# Minibinder mutations against a bacterial DUF4411 domain-containing protein

Target sequence: MTYIFDSNTLIKIFNHYYQDQFPSFWEKFNEYVNNGKIISVRAVKTELEDGRDLLADFVVENNAIFHMPTDDETSFITEIFKVKHFQYLVNKKARLQGKEVADPYLIAKAKVSNICVVTEEKLKPNSAKIPNVCEKFDIRCMNLEEFMKTEGWSF

Starting minibinder: QYFVRLINNDTEESDMFPANIVSEVTKDGLTTEKAYVDPSRYEKIGVDPKKKEDAFVMLKDKETGLPFYATGFEGDNVIFNQR

In silico complex, binder last:
């Protein structure tokens, strides 16, 4: 099973699992990355690559798992934004600054490829967050703990 | 090459068409991009051209596939900022 990770999940991983203190975690994480079981989207790489940390190094070194959008995926983004409430996925500040917003691409790749989203965002009533959009469009969505349980990760 | 997509916020009707983008650098060093959108494009999807806020407007760069979203309107020009 393939999983698509958002920016915040990657940030949590790199902040909580110190490289030298969690060698078995990193062996397993890198196995999943190298075998294509953990992927993301190019927009997530763009959000993270300008940092001055190990996560920025990771996204630059692992360019291949940060996929470009396909035509089918960009078409599905239109279906997301036909739901007026979900237009809040692209907040006004990011729009005014011309910044890429990863969430629509991440959700669209998950829908088109029928894969699970891994995010730390919470499902809240009347919110326009990743879990809300996933619920509307029948996309599997879980957090990092649920991912580890599902894949049998124990360290 | 760029494409503009309009979505009627009330009916979900949409259309996509090629667009020419004019880029200008302001005195502040910001890049402002504009696309002319003929009023008939709004009418085709059931949006009153005098109420352009009733449409959600995206710009798609064909080469990268990355979208830009409208930040405003100046007459029939849709404004897209990058910075």
């Amino acid at each position: 099973m393939t999983y698509i990770f958002d920016s915040n999940t990657l940030i949590k991983i790199f902040n909580h699992y110190y490289q030298d203190q969690f060698p078995s975690f990193w062996e397993k994480f890198n196995e999943y990355v190298n075998n294509g079981k953990i992927i993301s989207v190019r927009a997530v790489k763009t959000e993270l690559e300008d940092g001055r940390d190990l996560l920025a190094d990771f996204v630059v070194e692992n360019n291949a798992i940060f996929h470009m959008p396909t035509d089918d995926e960009t078409s599905f983004i239109t279906e997301i934004f036909k739901v007026k409430h979900f237009q809040y996925l692209v907040n006004k500040k990011a729009r005014l600054q011309g910044k890429e917003v990863a969430d629509p691409y991440l959700i669209a790749k998950a829908k088109v490829s029928n894969i699970c989203v891994v995010t730390e965002e919470k499902l809240k009533p009347n919110s326009a967050k990743i879990p809300n959009v996933c619920e509307k469009f029948d996309i599997r969505c879980m957090n990092l703990e649920e991912f580890m349980k599902t894949e049998g990760w124990s360290f | 090459q760029y494409f503009v997509r309009l979505i009627n916020n009330d009916t979900e009707e949409s259309d996509m068409f090629p667009a020419n983008i004019v880029s200008e650098v302001t005195k502040d060093g910001l890049t402002t991009e504009k696309a002319y959108v003929d009023p008939s494009r709004y009418e085709k999807i059931g949006v009153d051209p005098k109420k352009k806020e009733d449409a959600f407007v995206m710009l798609k760069d064909k080469e990268t596939g990355l979208p830009f979203y409208a930040t405003g309107f100046e007459g029939d020009n849709v404004i897209f900022n990058q910075r």

All structures and binding effects described here are computed, not measured.

## The binder's fifth and sixth strands

What happens when the starting binder changes K to S at position 60 and P to L at position 67? This candidate ranks far better and becomes the parent, the design on which further mutations are made and judged. In a shifted pose, S60 gives up lysine's hydrogen bond to target T74. Where P67 rested on target Y105, L67 lies against target I77, V101 and P104 and forms a backbone hydrogen bond with V101. Leucine's greater hydrophobic reach plausibly helps, though neither mutation is tested alone.

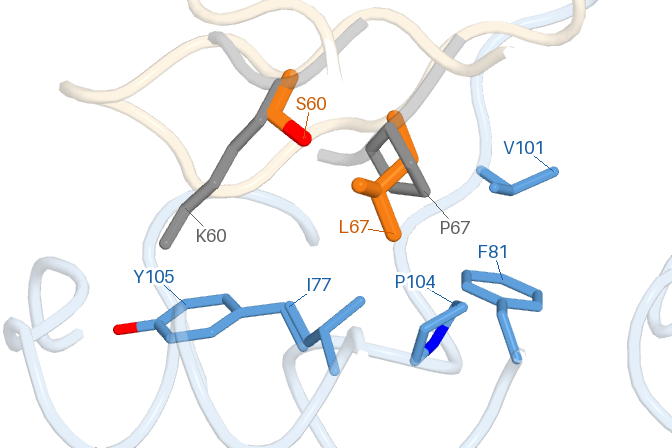
P to L at position 67 and K to S at position 60 near target I77, V101, P104 and Y105, with the old binder overlaid on the new pose (old side chains gray, new ones orange, target residues blue). Throughout, dashed lines are the polar contacts of just the one model drawn; the text follows the consensus of the predictions, so the two can differ.

How does the parent respond to S to K at position 60 and L to R at position 66? The pair is predicted to be strongly deleterious and is dropped. K60 regains target T74 and forms a salt bridge with target D71. R66 keeps target E100 but trades leucine's packing on A43, T46 and A102 for a hydrogen bond to the G98 backbone. The binder adopts a different pose, so local contacts may tell only part of the story.

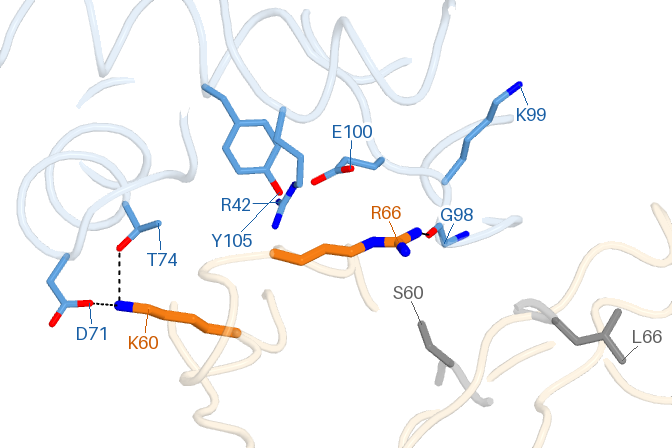
L to R at position 66 and S to K at position 60 near target D71, T74, G98 and E100, with the old binder overlaid on the new pose.

What if L to R at position 66 comes with F to N at position 68? The candidate ranks worse, and the parent stays. N68 still meets target E100, but R66 only grazes target T46 and Y105. Losing leucine's snug fit is a plausible cost in this pose.

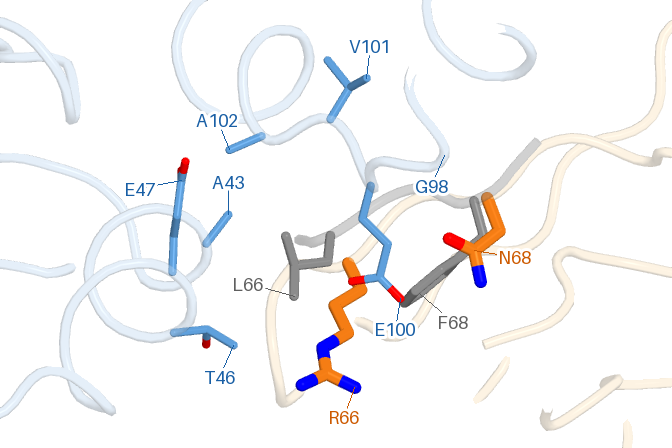
L to R at position 66 and F to N at position 68, beside target A43, T46, E100 and A102.

And R to T at position 5 with L to R at position 66? This combination is expected to hurt and is not kept. R5 packed against target I77 and T78 and hydrogen-bonded to T78 and the T74 backbone, whereas the shorter T5 scarcely reaches T78. R66 forms a salt bridge with target E100 but leaves A43 and A102, apparently too little return for the losses.

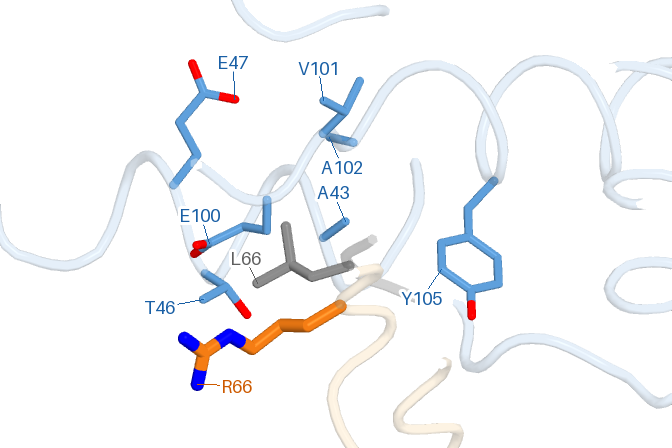
L to R at position 66 among target A43, T46, E100 and A102.

What comes of E to K at position 63 and Y to F at position 69? The result is inferior by the score and is set aside. Position 63 has little contact either way. Y69, however, hydrogen-bonded to the backbone of target Q87 and L89, which phenylalanine's side chain cannot do without a hydroxyl. The pose shifts and F69 settles on target F81 and V90, so the lost polar anchor is the likelier cause.

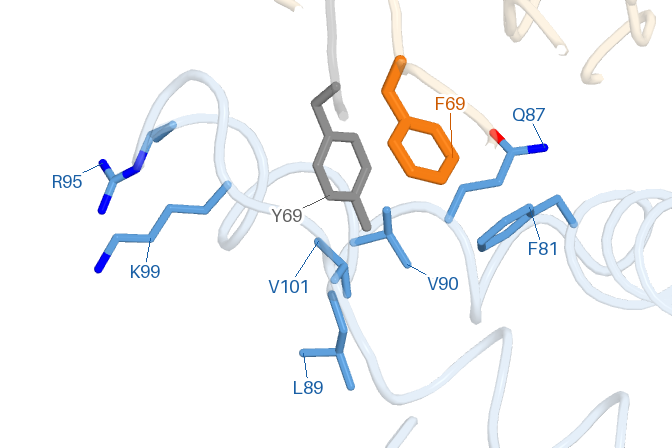
Y to F at position 69 beside target F81, Q87, L89 and V90.

How do R to T at position 5, S to K at position 60 and L to R at position 66 fare together? They are predicted to be beneficial, and all three pass into the new parent. T5 only brushes target T78, and R66 keeps just target E100 of leucine's partners. In the shifted pose, however, binder K60 and K62 form salt bridges with target D71, K60 hydrogen-bonds to target T74, and binder F56 and M58 gain packing on target V90 and T78, respectively.

Without the mutation at position 5, this set ranked far worse, and without the one at position 60 it ranked worse. The mutations evidently depend on one another. Perhaps removing the long R5 lets the binder settle in a way that suits K60.

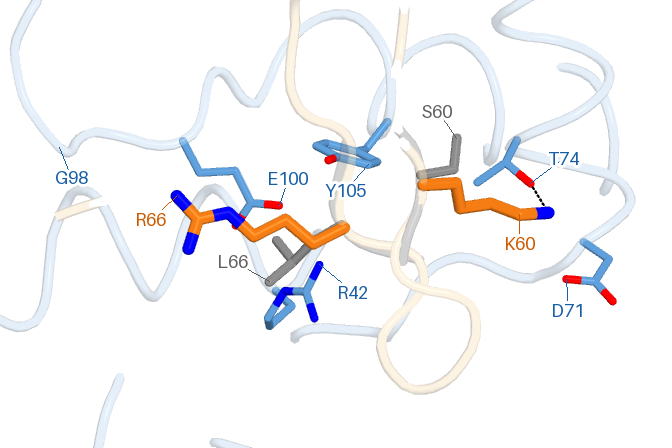
L to R at position 66 and S to K at position 60 near target D71, T74, E100 and Y105, with the old binder superimposed on the new pose.

## Around target D71, F81 and V90

What is the effect of K to H at position 60 and Y to L at position 69? The candidate is expected to be a weaker binder, so the parent stands. H60 hydrogen-bonds to target Y105, but histidine is shorter and mostly uncharged, and the salt bridge to target D71 disappears. L69 keeps target V90 but loses F81, which tyrosine reached. Either loss could matter.

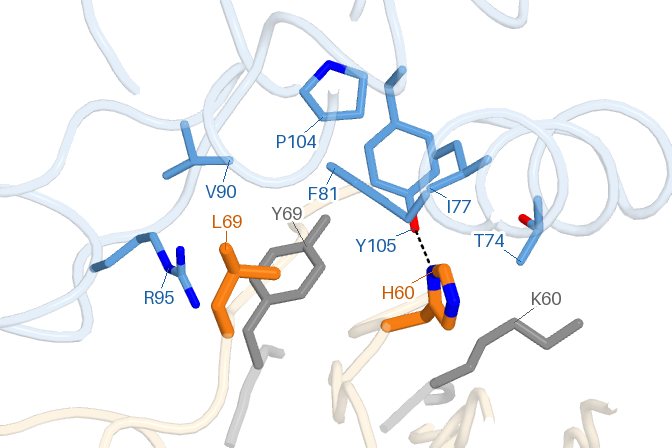
Y to L at position 69 and K to H at position 60, with target T74, F81, V90 and Y105.

What about K to N at position 60 and Y to A at position 69? This pair ranks far worse and is discarded. Neutral N60 reaches target T74 and Y105 but cannot form a salt bridge with D71. A69 touches target V90 and R95 but not F81. Removing nearly the whole tyrosine side chain may explain the steeper fall.

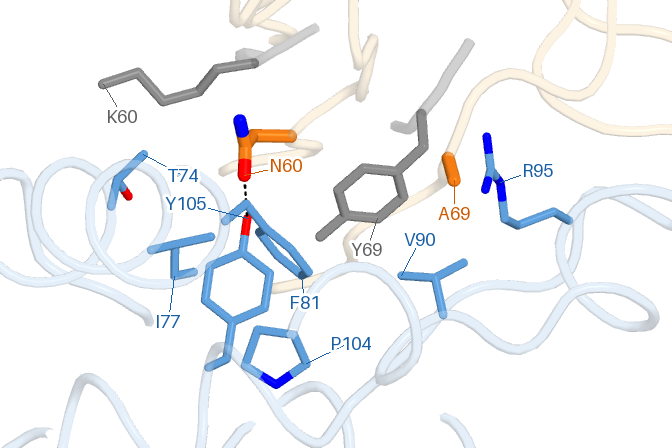
Y to A at position 69 and K to N at position 60, with target T74, F81, V90, R95 and Y105.

Where do L to V at position 30 and E to D at position 63 leave the design? They are predicted to be neutral and are not adopted. Neither position holds a lasting contact with the target before or after, and both mutations preserve the side chain's chemical character.

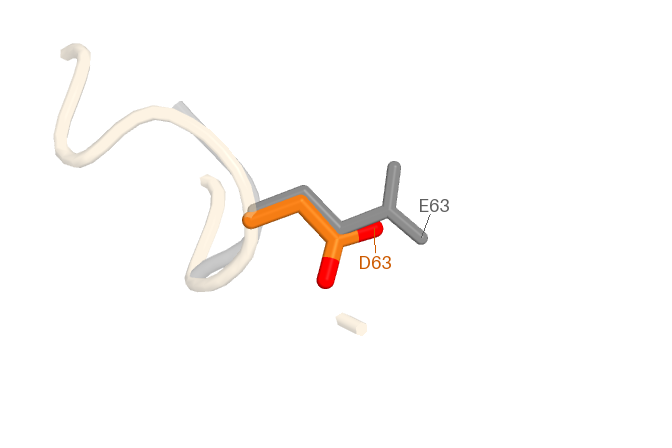
E to D at position 63, with no target residue near enough to draw.

How does a candidate with R to A at position 66 and Y to A at position 69 compare? It is far inferior by the score and goes no further. A66 still touches target E100, while A69 retains target V90 and loses F81. The pose shifts, and binder K62 loses its salt bridge to target D71. Both candidates carrying A69 fall sharply, suggesting that the ring helps seat the binder.

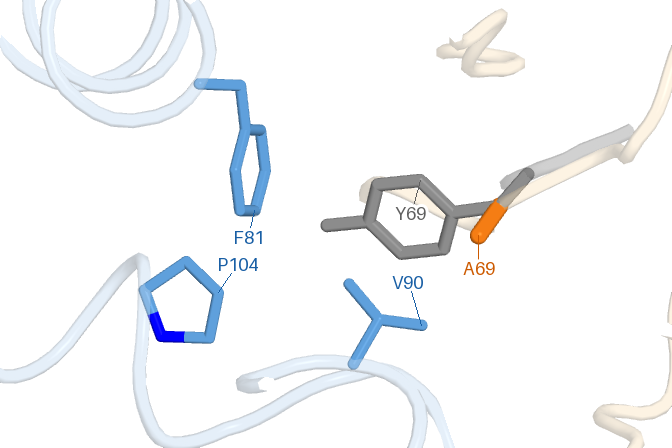
Y to A at position 69 near target F81, V90 and P104.

What follows from I to Q at position 7 and R to M at position 66? These mutations are expected to hurt considerably, and the parent is retained. M66 keeps target E100 and adds packing on M68, P69 and Y105. I7 nestled among target T78, F81 and K82, whereas Q7 packs only against K82 and hydrogen-bonds to the F81 backbone. A polar amide probably makes a poor substitute on this hydrophobic patch.

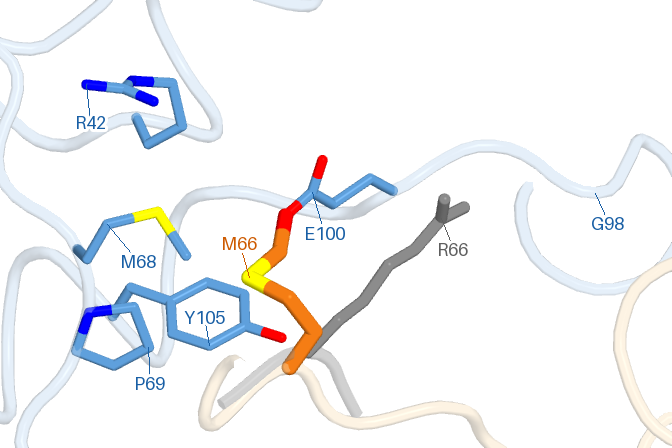
R to M at position 66 beside target M68, P69, E100 and Y105.

What happens with E to G at position 12, M to K at position 58 and T to N at position 64? The candidate ranks far worse and is dropped. It cannot be placed reliably on the target, so its contacts are unknown. In the parent, E12 rests on target K82, M58 covers target T78 and F81, and the T64 backbone hydrogen-bonds to target R42. Burying a charge at position 58 could be costly, as could a flexible glycine in a strand.

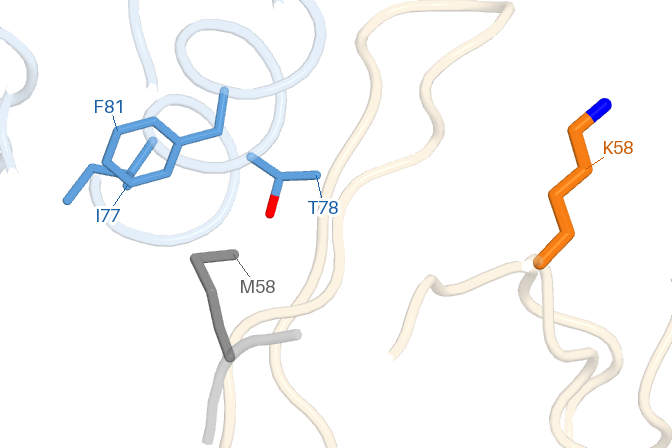
M to K at position 58, laid onto the parent's pose near target I77, T78 and F81.

## Target R95 to G98 and the neighboring surface

How do E to Y at position 33 and F to N at position 68 affect the ranking? The candidate is superior by the score and becomes the parent. Neither old residue had a stable target contact. Y33 still has none, and N68 merely skims target G98, so direct contacts do not explain the gain. It may arise elsewhere: binder T71 now meets target R95, while binder N81 and R83 hydrogen-bond to the backbone of target L96 and G98, respectively.

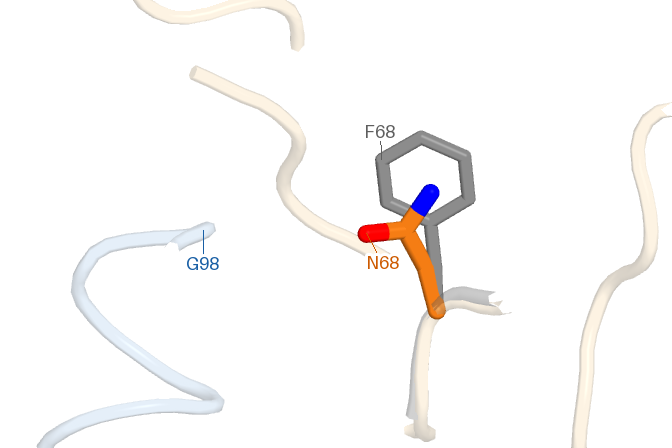
F to N at position 68 beside target G98.

What do F to N at position 56 and Q to Y at position 82 bring? They are predicted to be highly deleterious and are rejected. No dependable pose emerges. In the parent, F56 lies against target F81 and Q87, while Q82 hardly reaches target G98. Replacing a well-packed aromatic ring with a small polar group is the more probable culprit.

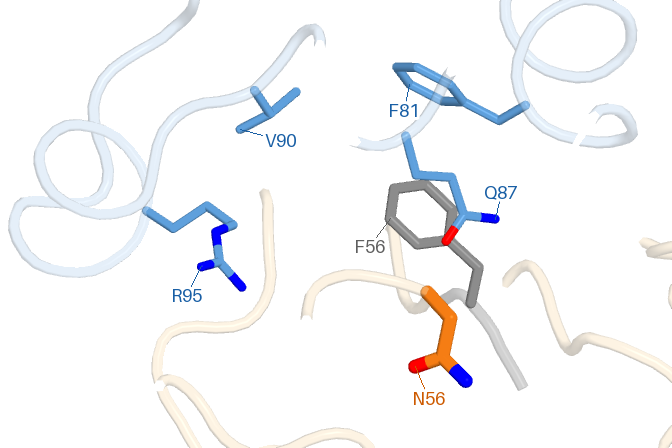
F to N at position 56 near target F81, Q87, V90 and R95.

And T to V at position 71 with N to L at position 81? The ranking is about the same, so the parent stays. Valine resembles threonine in shape and keeps its contacts with target R95 and L96. L81 swaps a hydrogen bond to the backbone of target L96 for packing against that residue, seemingly an even exchange.

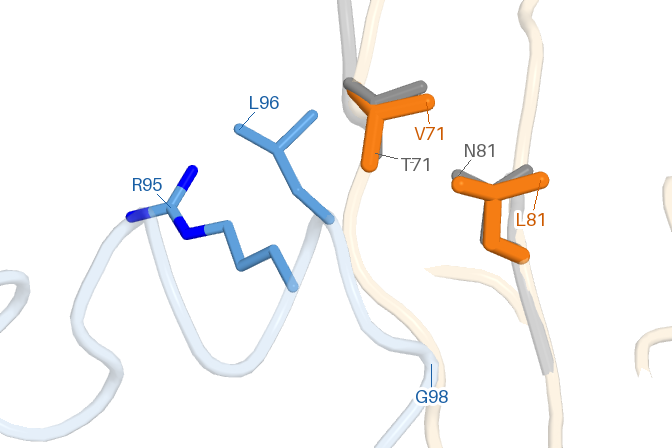
T to V at position 71 and N to L at position 81, with target R95, L96 and G98.

## Along the target helix from D71 to K82

How does the binder fare with K to A at position 60 and L to V at position 67? It is expected to be a much weaker binder, and neither mutation is kept. A60 touches target Y105 but loses lysine's bonds to D71 and T74. As the pose shifts, V67 lies on target P104 and Y105, without leucine's contact with I77 or its backbone hydrogen bond to Y105. Both side chains appear too short to hold the helix.

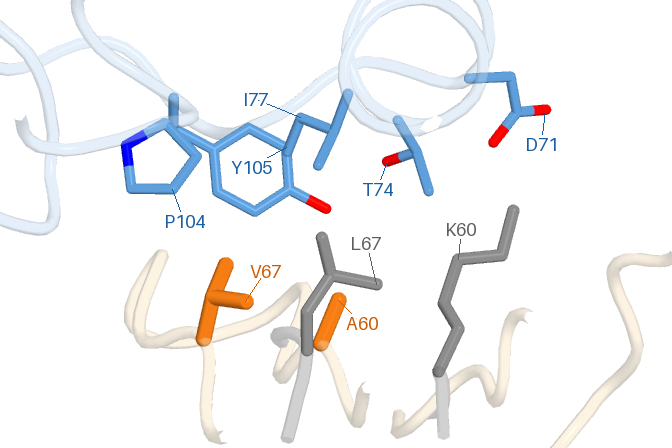
L to V at position 67 and K to A at position 60, with target D71, T74, I77, P104 and Y105.

What results from K to R at position 60 and R to P at position 66? The candidate ranks worse, leaving the parent in place. R60 reproduces lysine's contacts with target D71 and T74. P66 loses arginine's hydrogen bond to the backbone of target G98 and most of its contact with E100, while binder K62 loses its salt bridge. Proline, which also fits poorly in strands, is the likelier cause.

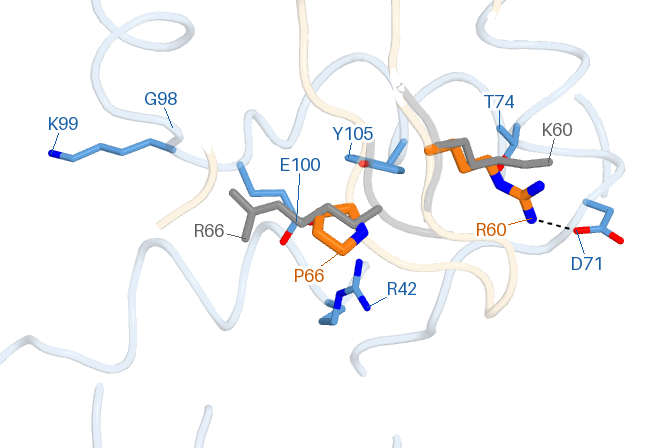
K to R at position 60 and R to P at position 66, with target D71, T74, G98 and E100.

What about E to Q at position 12 and A to Y at position 70? The pair is predicted to be neutral and is not carried forward. Q12 rests on target K82 as glutamate did, suggesting that a negative charge is dispensable here. A70 only brushed target R95, and Y70 hydrogen-bonds to it through its own backbone, with no evident net benefit.

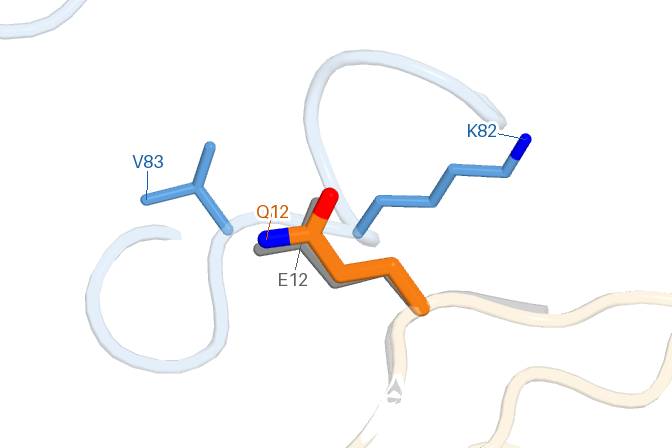
E to Q at position 12 beside target K82 and V83.

How do E to K at position 12 and N to L at position 81 work together? They are expected to hurt badly and are dropped. No trustworthy pose is found. In the parent, E12 meets target K82 and N81 hydrogen-bonds to the backbone of target L96. Since L81 was tolerated in another pairing, repulsion between binder K12 and target K82 is a reasonable suspicion.

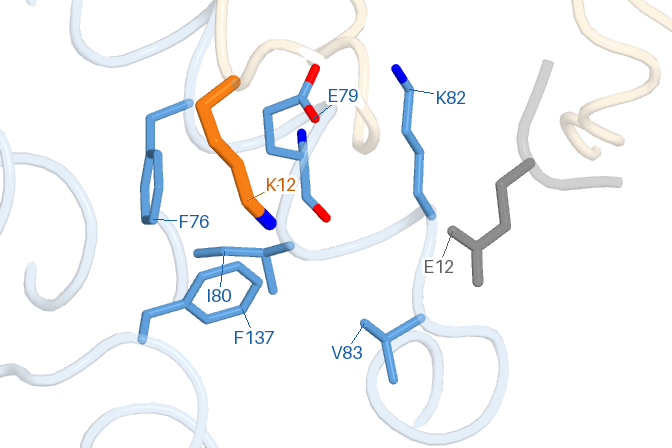
E to K at position 12, laid onto the parent's pose near target E79, K82 and V83.

## The whole interface

The best design is the parent formed by E to Y at position 33 and F to N at position 68. It also carries R to T at position 5, L to R at position 66 and P to L at position 67, with the original K60 restored. It ranks far better than the start, and its interface is predicted with confidence.

Its sequence: QYFVTLINNDTEESDMFPANIVSEVTKDGLTTYKAYVDPSRYEKIGVDPKKKEDAFVMLKDKETGRLNYATGFEGDNVIFNQR

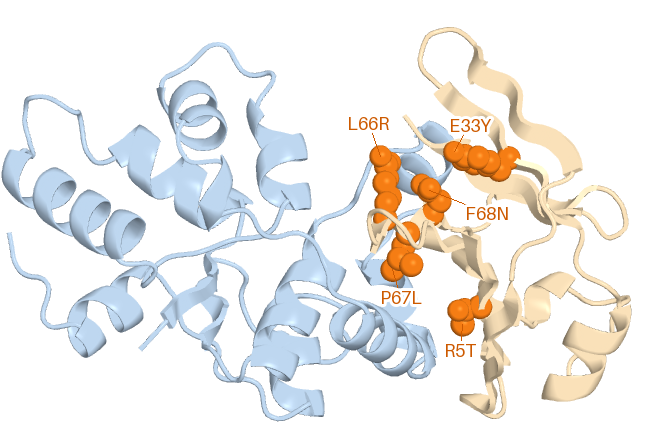
The final complex, with the target pale blue, the binder pale orange and side chains that differ from the start as orange spheres.

The predictions favor a hydrophobic cluster around target F81, built from binder I7, F56, M58 and Y69, with L67 reaching target I77 and Y105 alongside. They also favor long, positive side chains at binder positions 60 and 62, facing target D71. The value of K60 depends on its surroundings, and here it works with T5 and R66. Toward the edge, binder R66, N81 and R83 hydrogen-bond to the target backbone at L96 and G98, though positions 71 and 81 also accept nonpolar packing.

The predictions disfavor polar or charged replacements at binder positions 7, 56 and 58, trimming Y69 or L67, proline at position 66, and a positive charge at position 12 beside target K82. Because every candidate combines mutations, these preferences are inferences, best checked again whenever the pose moves.